# Tuning a minibinder against a colicin D domain-containing protein

The target is a colicin D domain-containing protein from Enterobacterales, possibly a single domain of it.

Target sequence: MTTTKKNGDTIIEYQTAIQSHLNNKTTYEHGTYLLVPESKVFFNPHTNNVVVVDKTGNFVNGWKLDPQTKQYENFINNGTLR

Starting minibinder: NEELRLYLEFLKDQVENGFISENVKELYREYVRDVEKAIEEGKSEEVIYKKIDKYIEFIMEINKKLGLGKILQ

Modelled complex:
């Protein structure tokens, strides 16, 4: 069990987090990220994580939303992620 | 300025709560700091949103360099 590829491990961890989010059965498509036109947002209501994909299917970004913010409420209610 | 400050905090949250590693987050922090400085200096919304566009372009450039292109689903 050798762990000599530190840079590869960091990228794999990032890719794994993205894929795990997208493969989670409770993750669903909701809304659009305003800064990327025609983007799709894949939201998990249990973790509050989002993954954003542009209109051509390219990964944009992924992060955890803070449910105590107005941005969260706007996203939940109106489907607009700023 | 209140709306822009709230938006700045949203950008900071995206970076700090992001899935990306800390060494890449530091590069993103530099861009968000540039947006923050423009707000502090009283730049127009047009100038500030152009800086935000540059931040998004930088994220996509980093994704490409990391091989995080097409998510095939």

All structures here are computed rather than measured, and the effect of each swap is inferred from how a prediction model rates the interface.

## Helix 1 and the loop after it

The first candidate combines Q14F and I20S. In the starting binder, Gln14 hydrogen-bonds to the target's Tyr33 and rests against its Trp63, while Ile20 touches the target's Tyr14. The modelled interface deteriorates sharply. The binder is no longer placed with confidence, so there are no new contacts to read. Losing a hydrogen bond and losing a hydrophobic contact are both plausible causes.

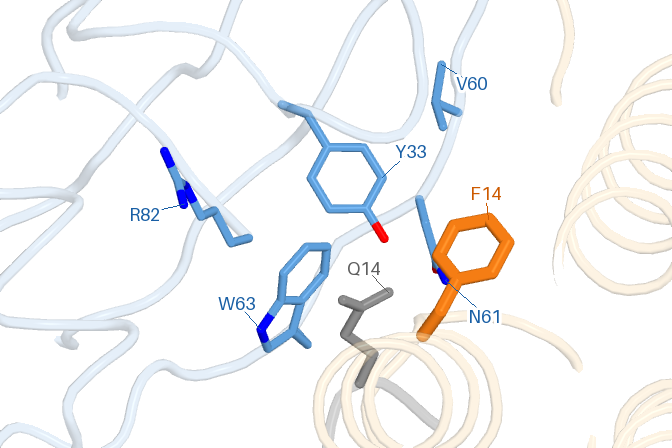
Q14F near the target's Tyr33, Asn61 and Trp63, with the old side chain gray, the new one orange and target residues blue. These views use one predicted model apiece and draw its polar contacts as dashes; the description keeps to bonds found in a majority of the models.

Q14N and I20V shorten the same two side chains, the partners of the target's Tyr33 and Tyr14, while keeping their chemistry. This pair is also predicted to be strongly deleterious, and again the position is uncertain. Asparagine may be too short to reach glutamine's partners, though the valine could share the blame.

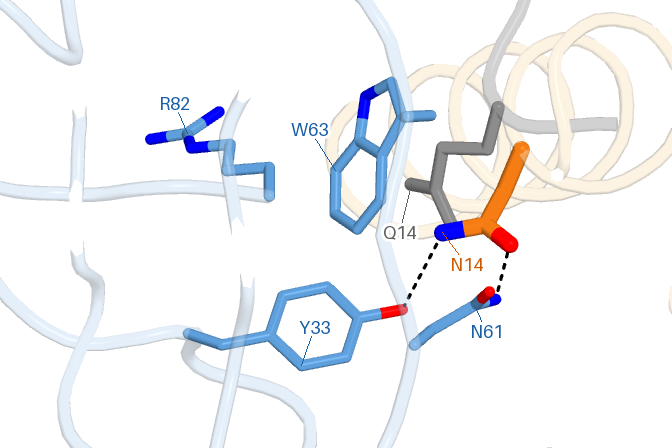
Q14N beside the target's Tyr33, Asn61 and Trp63.

Next come F19Y and L68M. The binder's Phe19 sits among the target's Tyr14, Asn49, Val51, Gly62 and Trp63, with a backbone hydrogen bond to Gly62. Leu68, in the binder's tail, meets the target's Tyr14, Gln15 and Phe59. The modelled interaction gets weaker. Tyr19 hydrogen-bonds to Asn49 and reaches the target's Ile18 but leaves Val51 and Trp63, whereas Met68 keeps leucine's partners. The added hydroxyl may fit this pocket poorly.

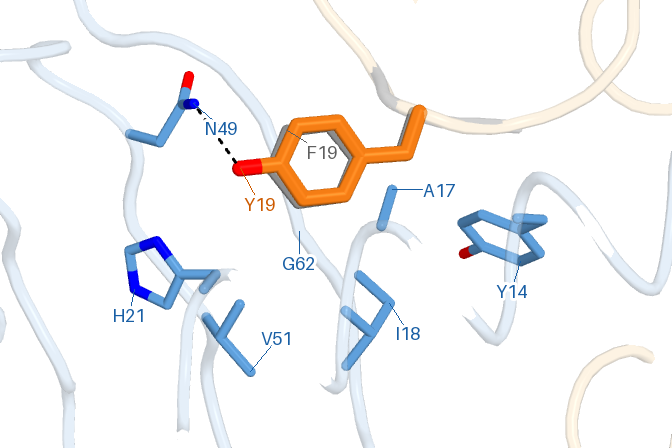
F19Y among the target's Tyr14, Ile18, Asn49, Val51 and Gly62.

F19R changes that same pocket residue, paired with I56A, where isoleucine lies against the target's Tyr33 and Leu35. The modelled interface gets much worse, with no dependable placement. Putting a charge in a largely nonpolar pocket could be costly, as could stripping away most of a hydrophobic side chain.

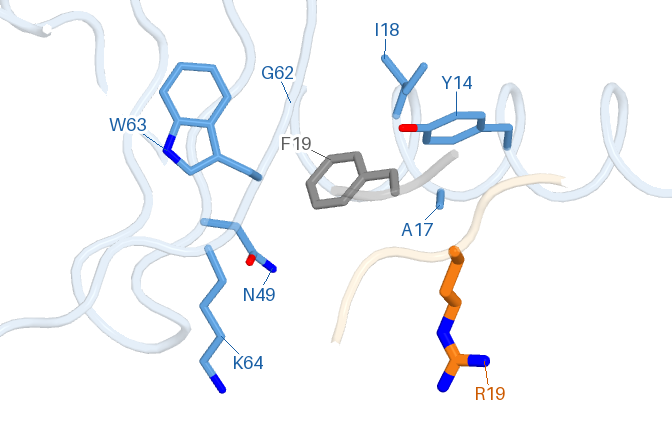
F19R with the target's Tyr14, Asn49, Gly62 and Trp63.

Y7D and D13S both fall on helix 1. The binder's Tyr7 leans on the target's Leu35 and Arg82, and Asp13 only grazes the target's Trp63. The modelled interaction gets much stronger, and this candidate becomes the current lead. Asp7 forms a salt bridge with Arg82, while Ser13 makes no lasting contact. The binder's Tyr49 also gains a hydrogen bond to Arg82. Charge pairing is the likeliest explanation, although Ser13 may contribute.

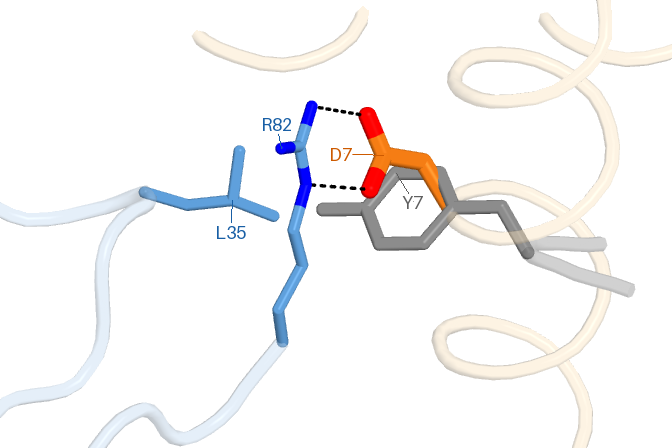
Y7D next to the target's Leu35 and Arg82.

## The aromatic patch and the binder's far end

With Asp7 and Ser13 carried forward, the next swaps are F10D and L68H. The binder's Phe10 spans the target's Tyr33, Trp63, Leu65, Gln71, Leu81 and Arg82, and Leu68 now reaches the target's Ile18 as well as its earlier partners. The prediction is strongly deleterious. Asp10 retains only Gln71 and Arg82, and His68 loses Ile18. Both give up nonpolar contact, and a carboxylate probably sits badly against the patch around Trp63.

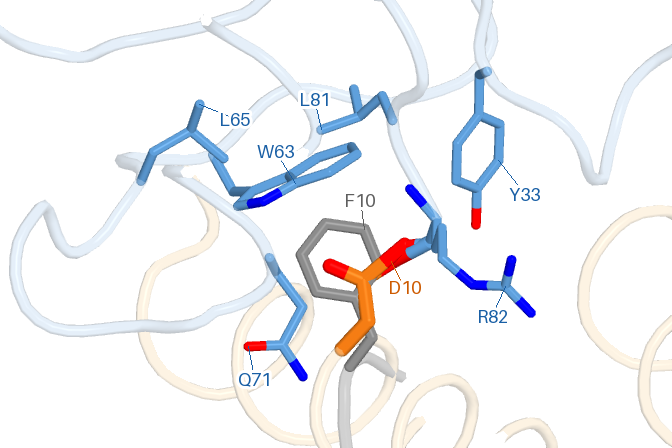
F10D facing the target's Tyr33, Trp63, Leu65, Gln71, Leu81 and Arg82.

The following candidate carries N63E and I71K. On helix 3, Asn63 hydrogen-bonds to the target's Tyr14 and the backbone of its Val60. In the tail, Ile71 nestles against the target's Leu22, Val53 and Phe59. The modelled interface deteriorates severely, leaving the arrangement uncertain. Glutamate cannot donate hydrogen bonds as asparagine does, and lysine brings charge to a greasy site, so either could be responsible.

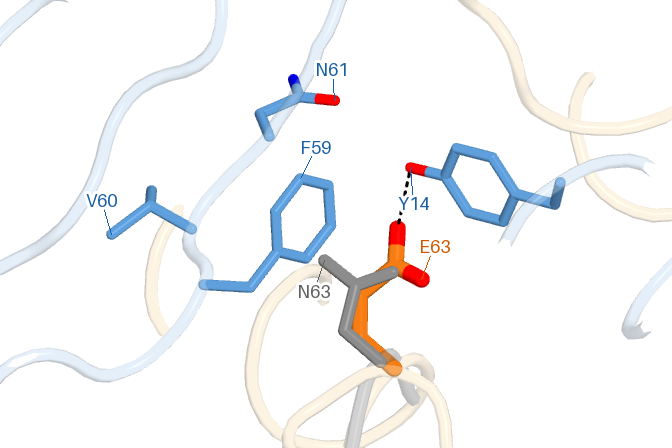
N63E near the target's Tyr14, Phe59 and Val60.

L6E and I71V alter opposite ends of the binder: Leu6 just brushes the target's Gln71, and Ile71 fills the site by the target's Leu22, Val53 and Phe59. The modelled interface improves, making this the current lead. Glu6 remains peripheral, and Val71 keeps isoleucine's contacts, including a backbone hydrogen bond to the target's Gly57. The binder's Leu72 now also rests against Gly57. The tail may seat better, but these small shifts do not reveal which swap helps.

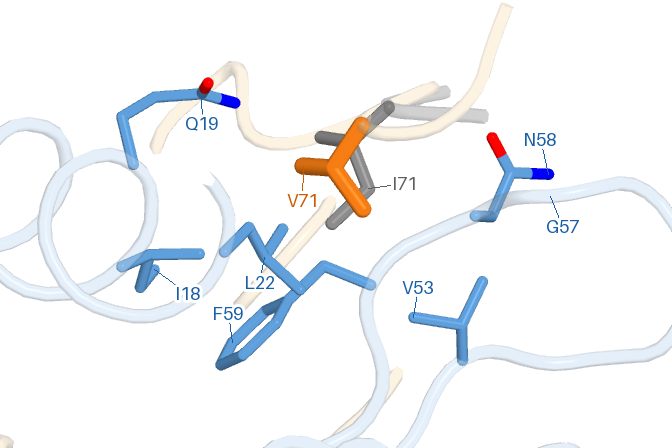
I71V beside the target's Leu22, Val53, Gly57 and Phe59.

## Around the first loop and helix 1

The current lead, now including Glu6 and Val71, receives I20V and N23F. Ile20 touches the target's Tyr14, while Asn23 on helix 2 has no regular partner. The pair is predicted to be neutral. Val20 still meets Tyr14, and Phe23 finds nothing to hold. This tolerance of valine points to Q14N as the trouble in the earlier pairing, though the background has since changed.

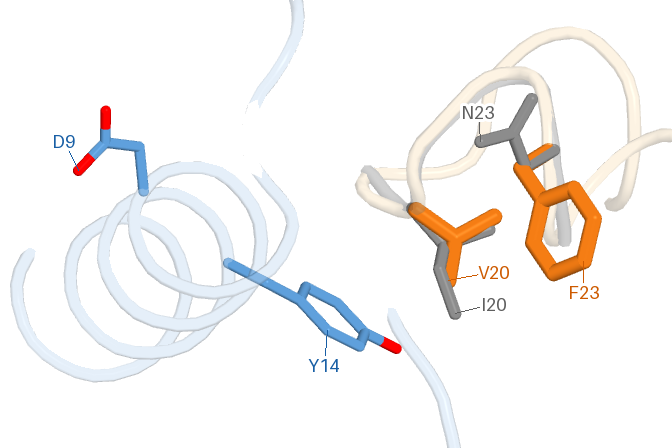
I20V and N23F, with the target's Asp9 and Tyr14.

F10S and L11F change neighbours on helix 1. Phe10 covers the target's Trp63, Leu65, Gln71, Leu81 and Arg82, and Leu11 skims its Tyr33 and Leu35. A weaker modelled interaction results. Ser10 hydrogen-bonds to Gln71 and the backbone of Arg82 but leaves the nonpolar patch uncovered. Phe11 settles against Leu35, which the binder's Ile56 releases along with Tyr33. The new hydrogen bonds apparently do not repay the lost packing.

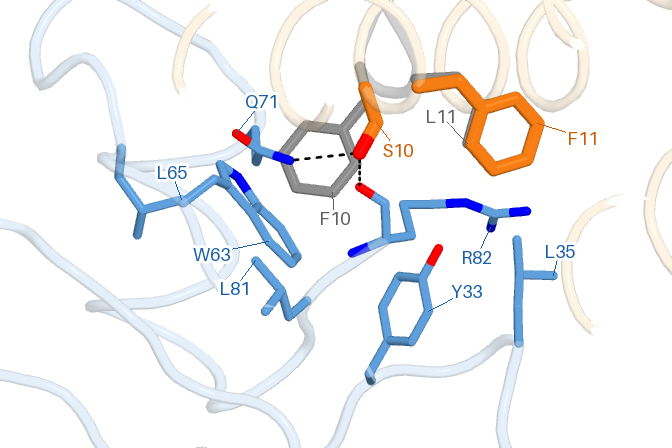
F10S and L11F with the target's Tyr33, Leu35, Trp63, Gln71 and Arg82.

N23F returns alongside I56V, replacing the unengaged Asn23 and the isoleucine that touches the target's Tyr33 and Leu35. The modelled interface deteriorates. Phe23 again stays clear of the target, and Val56 keeps Leu35 but loses Tyr33. Since N23F was part of a neutral pair, the shorter reach at position 56 is the likelier cause.

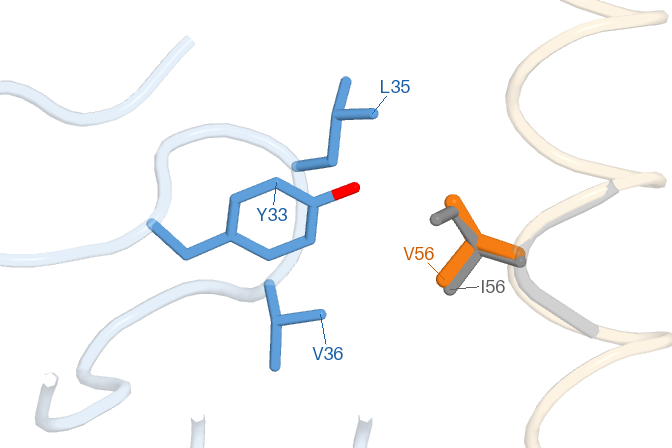
I56V beside the target's Tyr33, Leu35 and Val36.

S21P and Y31K replace a loop residue and a helix 2 residue, neither in steady contact with the target. The modelled interaction is essentially unchanged. Pro21 reaches the target's Thr10 and Tyr14, and Lys31 stays away. Meanwhile the binder's Asn17 loses its packing against the target's Lys64, so gains and losses may cancel.

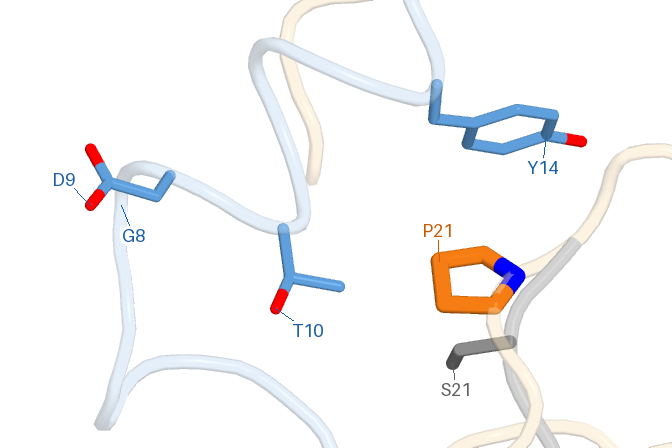
S21P near the target's Thr10 and Tyr14.

F10S and I56V now appear together, changing the ring over the target's Trp63 and the isoleucine against its Tyr33 and Leu35. The modelled interaction gets far weaker. Ser10 again trades nonpolar packing for hydrogen bonds to the target's Gln71 and Arg82, and Val56 again loses Tyr33. The drop exceeds that of either earlier pairing, suggesting that the losses accumulate.

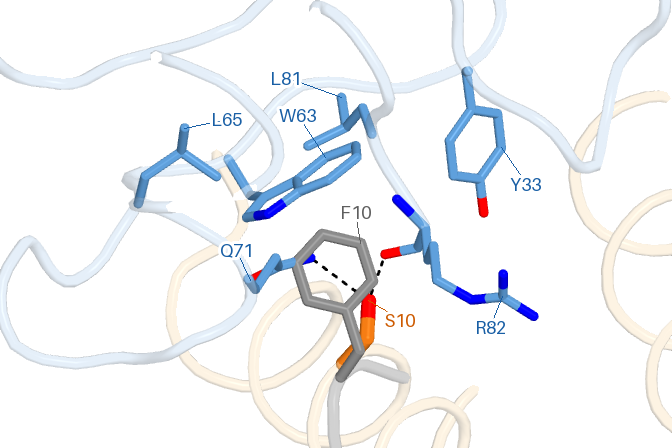
F10S facing the target's Trp63, Leu65, Gln71, Leu81 and Arg82.

Another recombination joins L11F and S21P. Leu11 lies at the fringe of the target's Tyr33 and Leu35, and Ser21 has no steady partner. The predicted effect is neutral. Phe11 meets Leu35 and Pro21 meets the target's Thr10 and Tyr14, but the binder's Ile52 loses Leu35 and its Phe19 loses the target's Trp63. Contacts seem to be redistributed without net benefit.

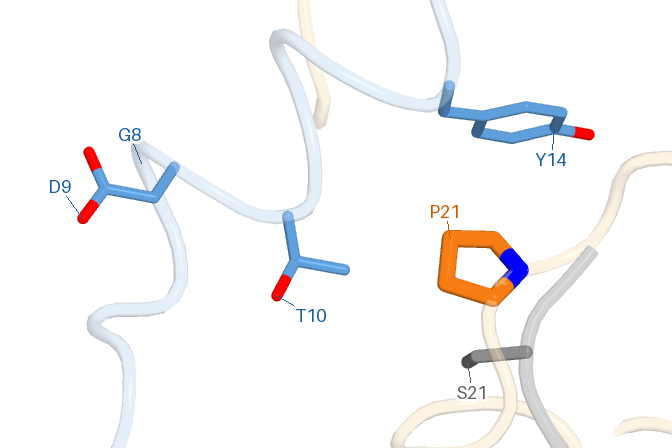
S21P alongside the target's Asp9, Thr10 and Tyr14.

## Helix 3 and the region around the target's Arg82

L11F is then paired with I59A. Both original side chains make only glancing contact, Leu11 with the target's Tyr33 and Leu35, and Ile59 with its Val60 and Asn61. The modelled interface deteriorates greatly. Phe11 has no steady partner this time, Ala59 merely grazes Val60, and the binder's Glu3 loses packing against the target's Arg82. These changes hardly explain so large a drop. Ile59 may support the binder's own fold.

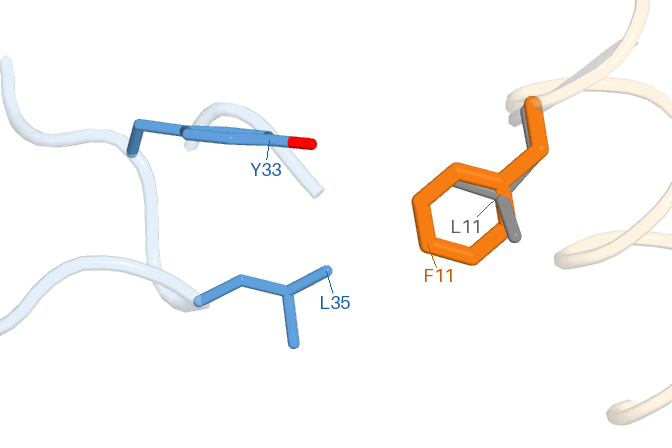
L11F near the target's Tyr33 and Leu35.

F10T and Y49Q replace the ring over the target's Trp63 patch and a helix 3 tyrosine that now only brushes its Arg82. The modelled interaction holds about level. Thr10 makes the same hydrogen bonds as serine, yet also lies against the target's Tyr33 and Trp63. Gln49 grazes the target's Leu35. Threonine's methyl group may preserve enough nonpolar contact to stand in for the ring, unless Gln49 is compensating.

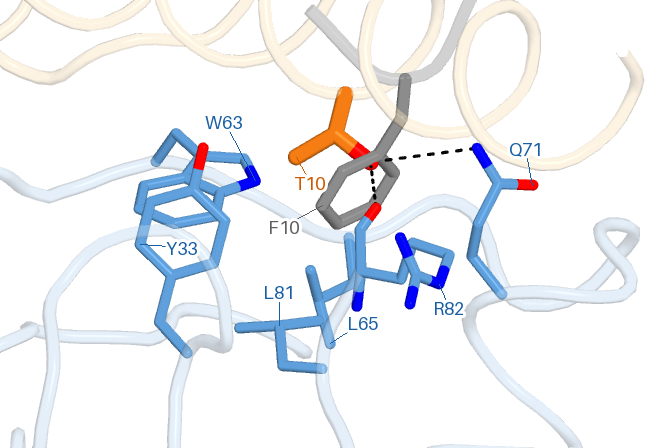
F10T among the target's Tyr33, Trp63, Gln71 and Arg82.

F10D comes back with L68Q, changing the partner of the target's Trp63 and the tail leucine against its Tyr14, Gln15, Ile18 and Phe59. These swaps are predicted to be deleterious. Asp10 touches only the target's Gln71, while Gln68 keeps all of leucine's partners. The uncovered patch at position 10 is the more evident cause, although a polar residue at 68 may add a cost.

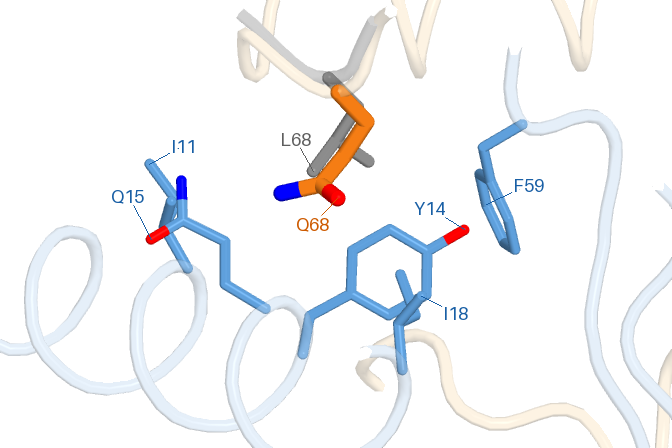
L68Q beside the target's Tyr14, Gln15, Ile18 and Phe59.

E3D shortens a glutamate that forms a salt bridge with the target's Arg82, and E6L restores the starting leucine where Glu6 brushes the target's Gln71. The modelled interaction gets weaker. Asp3 scarcely reaches Arg82 and loses the bridge, while Leu6 makes a backbone hydrogen bond to Gln71. Side-chain length probably matters at position 3, but removing the charge at 6 could also count.

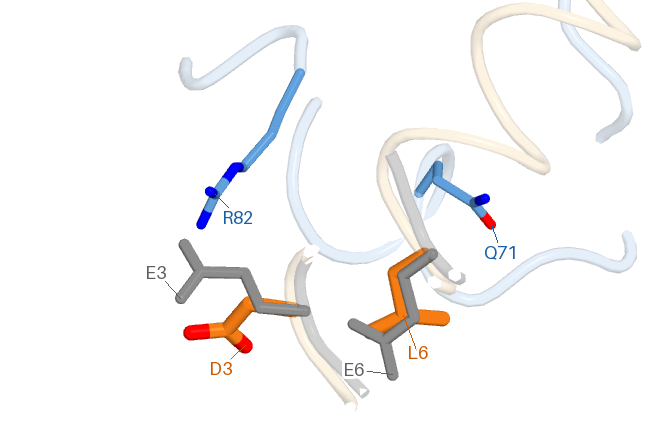
E3D and E6L with the target's Gln71 and Arg82.

F19Y is tried with M60T. Phe19 occupies the pocket lined by the target's Tyr14, Asn49, Val51, Gly62 and Trp63, and Met60 rests on the target's Val60. The modelled interface suffers a large decline. Tyr19 keeps only Tyr14 and Asn49, losing even the backbone hydrogen bond to Gly62, and Thr60 makes faint contact with Val60 and the target's Phe59. Tyrosine again seems ill suited to the pocket, and the shorter residue at 60 may compound the problem.

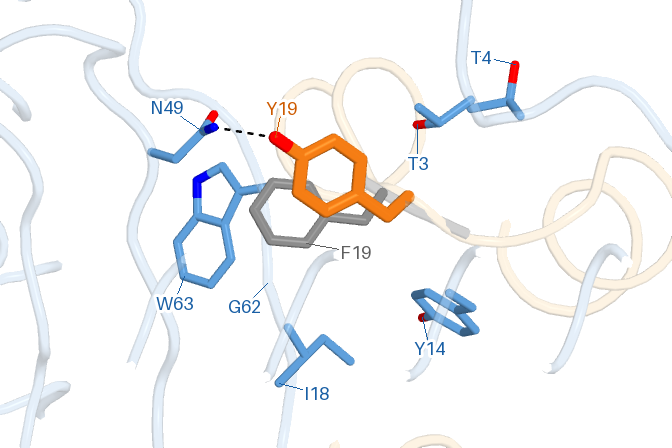
F19Y near the target's Tyr14, Asn49, Gly62 and Trp63.

## The overall lead

The best design carries L6E, Y7D, D13S and I71V. Its modelled interaction is much stronger than the starting binder's, and its interface is predicted with confidence.

Final sequence: NEELREDLEFLKSQVENGFISENVKELYREYVRDVEKAIEEGKSEEVIYKKIDKYIEFIMEINKKLGLGKVLQ

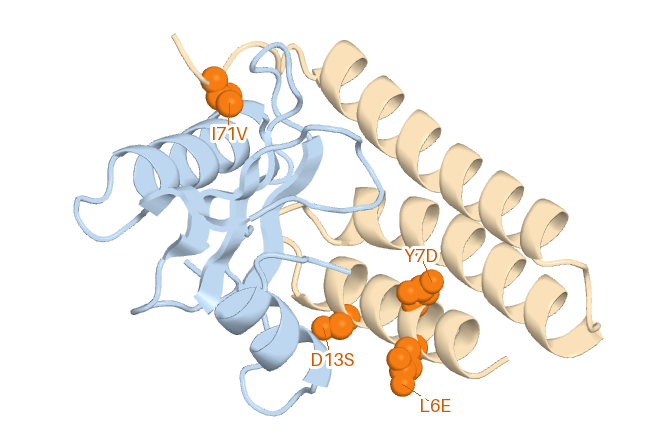
The final complex, with the target pale blue, the binder pale orange and side chains that differ from the start as orange spheres.

## What this target wants

Because swaps came in pairs, these preferences are inferences. The predictions favor acidic residues around the target's Arg82, with glutamate at binder position 3 and aspartate at 7 forming salt bridges. Nearby, position 10 needs some nonpolar surface against the target's Trp63. Phenylalanine provides it and threonine appears tolerable, while candidates with serine or aspartate fare worse.

The predictions also favor keeping Gln14 for hydrogen bonds to the target's Tyr33 and Asn61, and Phe19, rather than tyrosine or arginine, in the pocket by the target's Val51 and Gly62. On helix 3, they favor full-sized hydrophobic residues at Ile56, Ile59 and Met60, with Asn63 bonding to the target's backbone.

The binder's tail runs along the target's residues 56 to 59 through backbone hydrogen bonds, and is modelled best with nonpolar Leu68 and Val71. Extra contacts from binder positions 11 and 21 bring no predicted gain. The changes to avoid are those that put charge into the nonpolar sites or shorten a side chain until it no longer reaches its partner.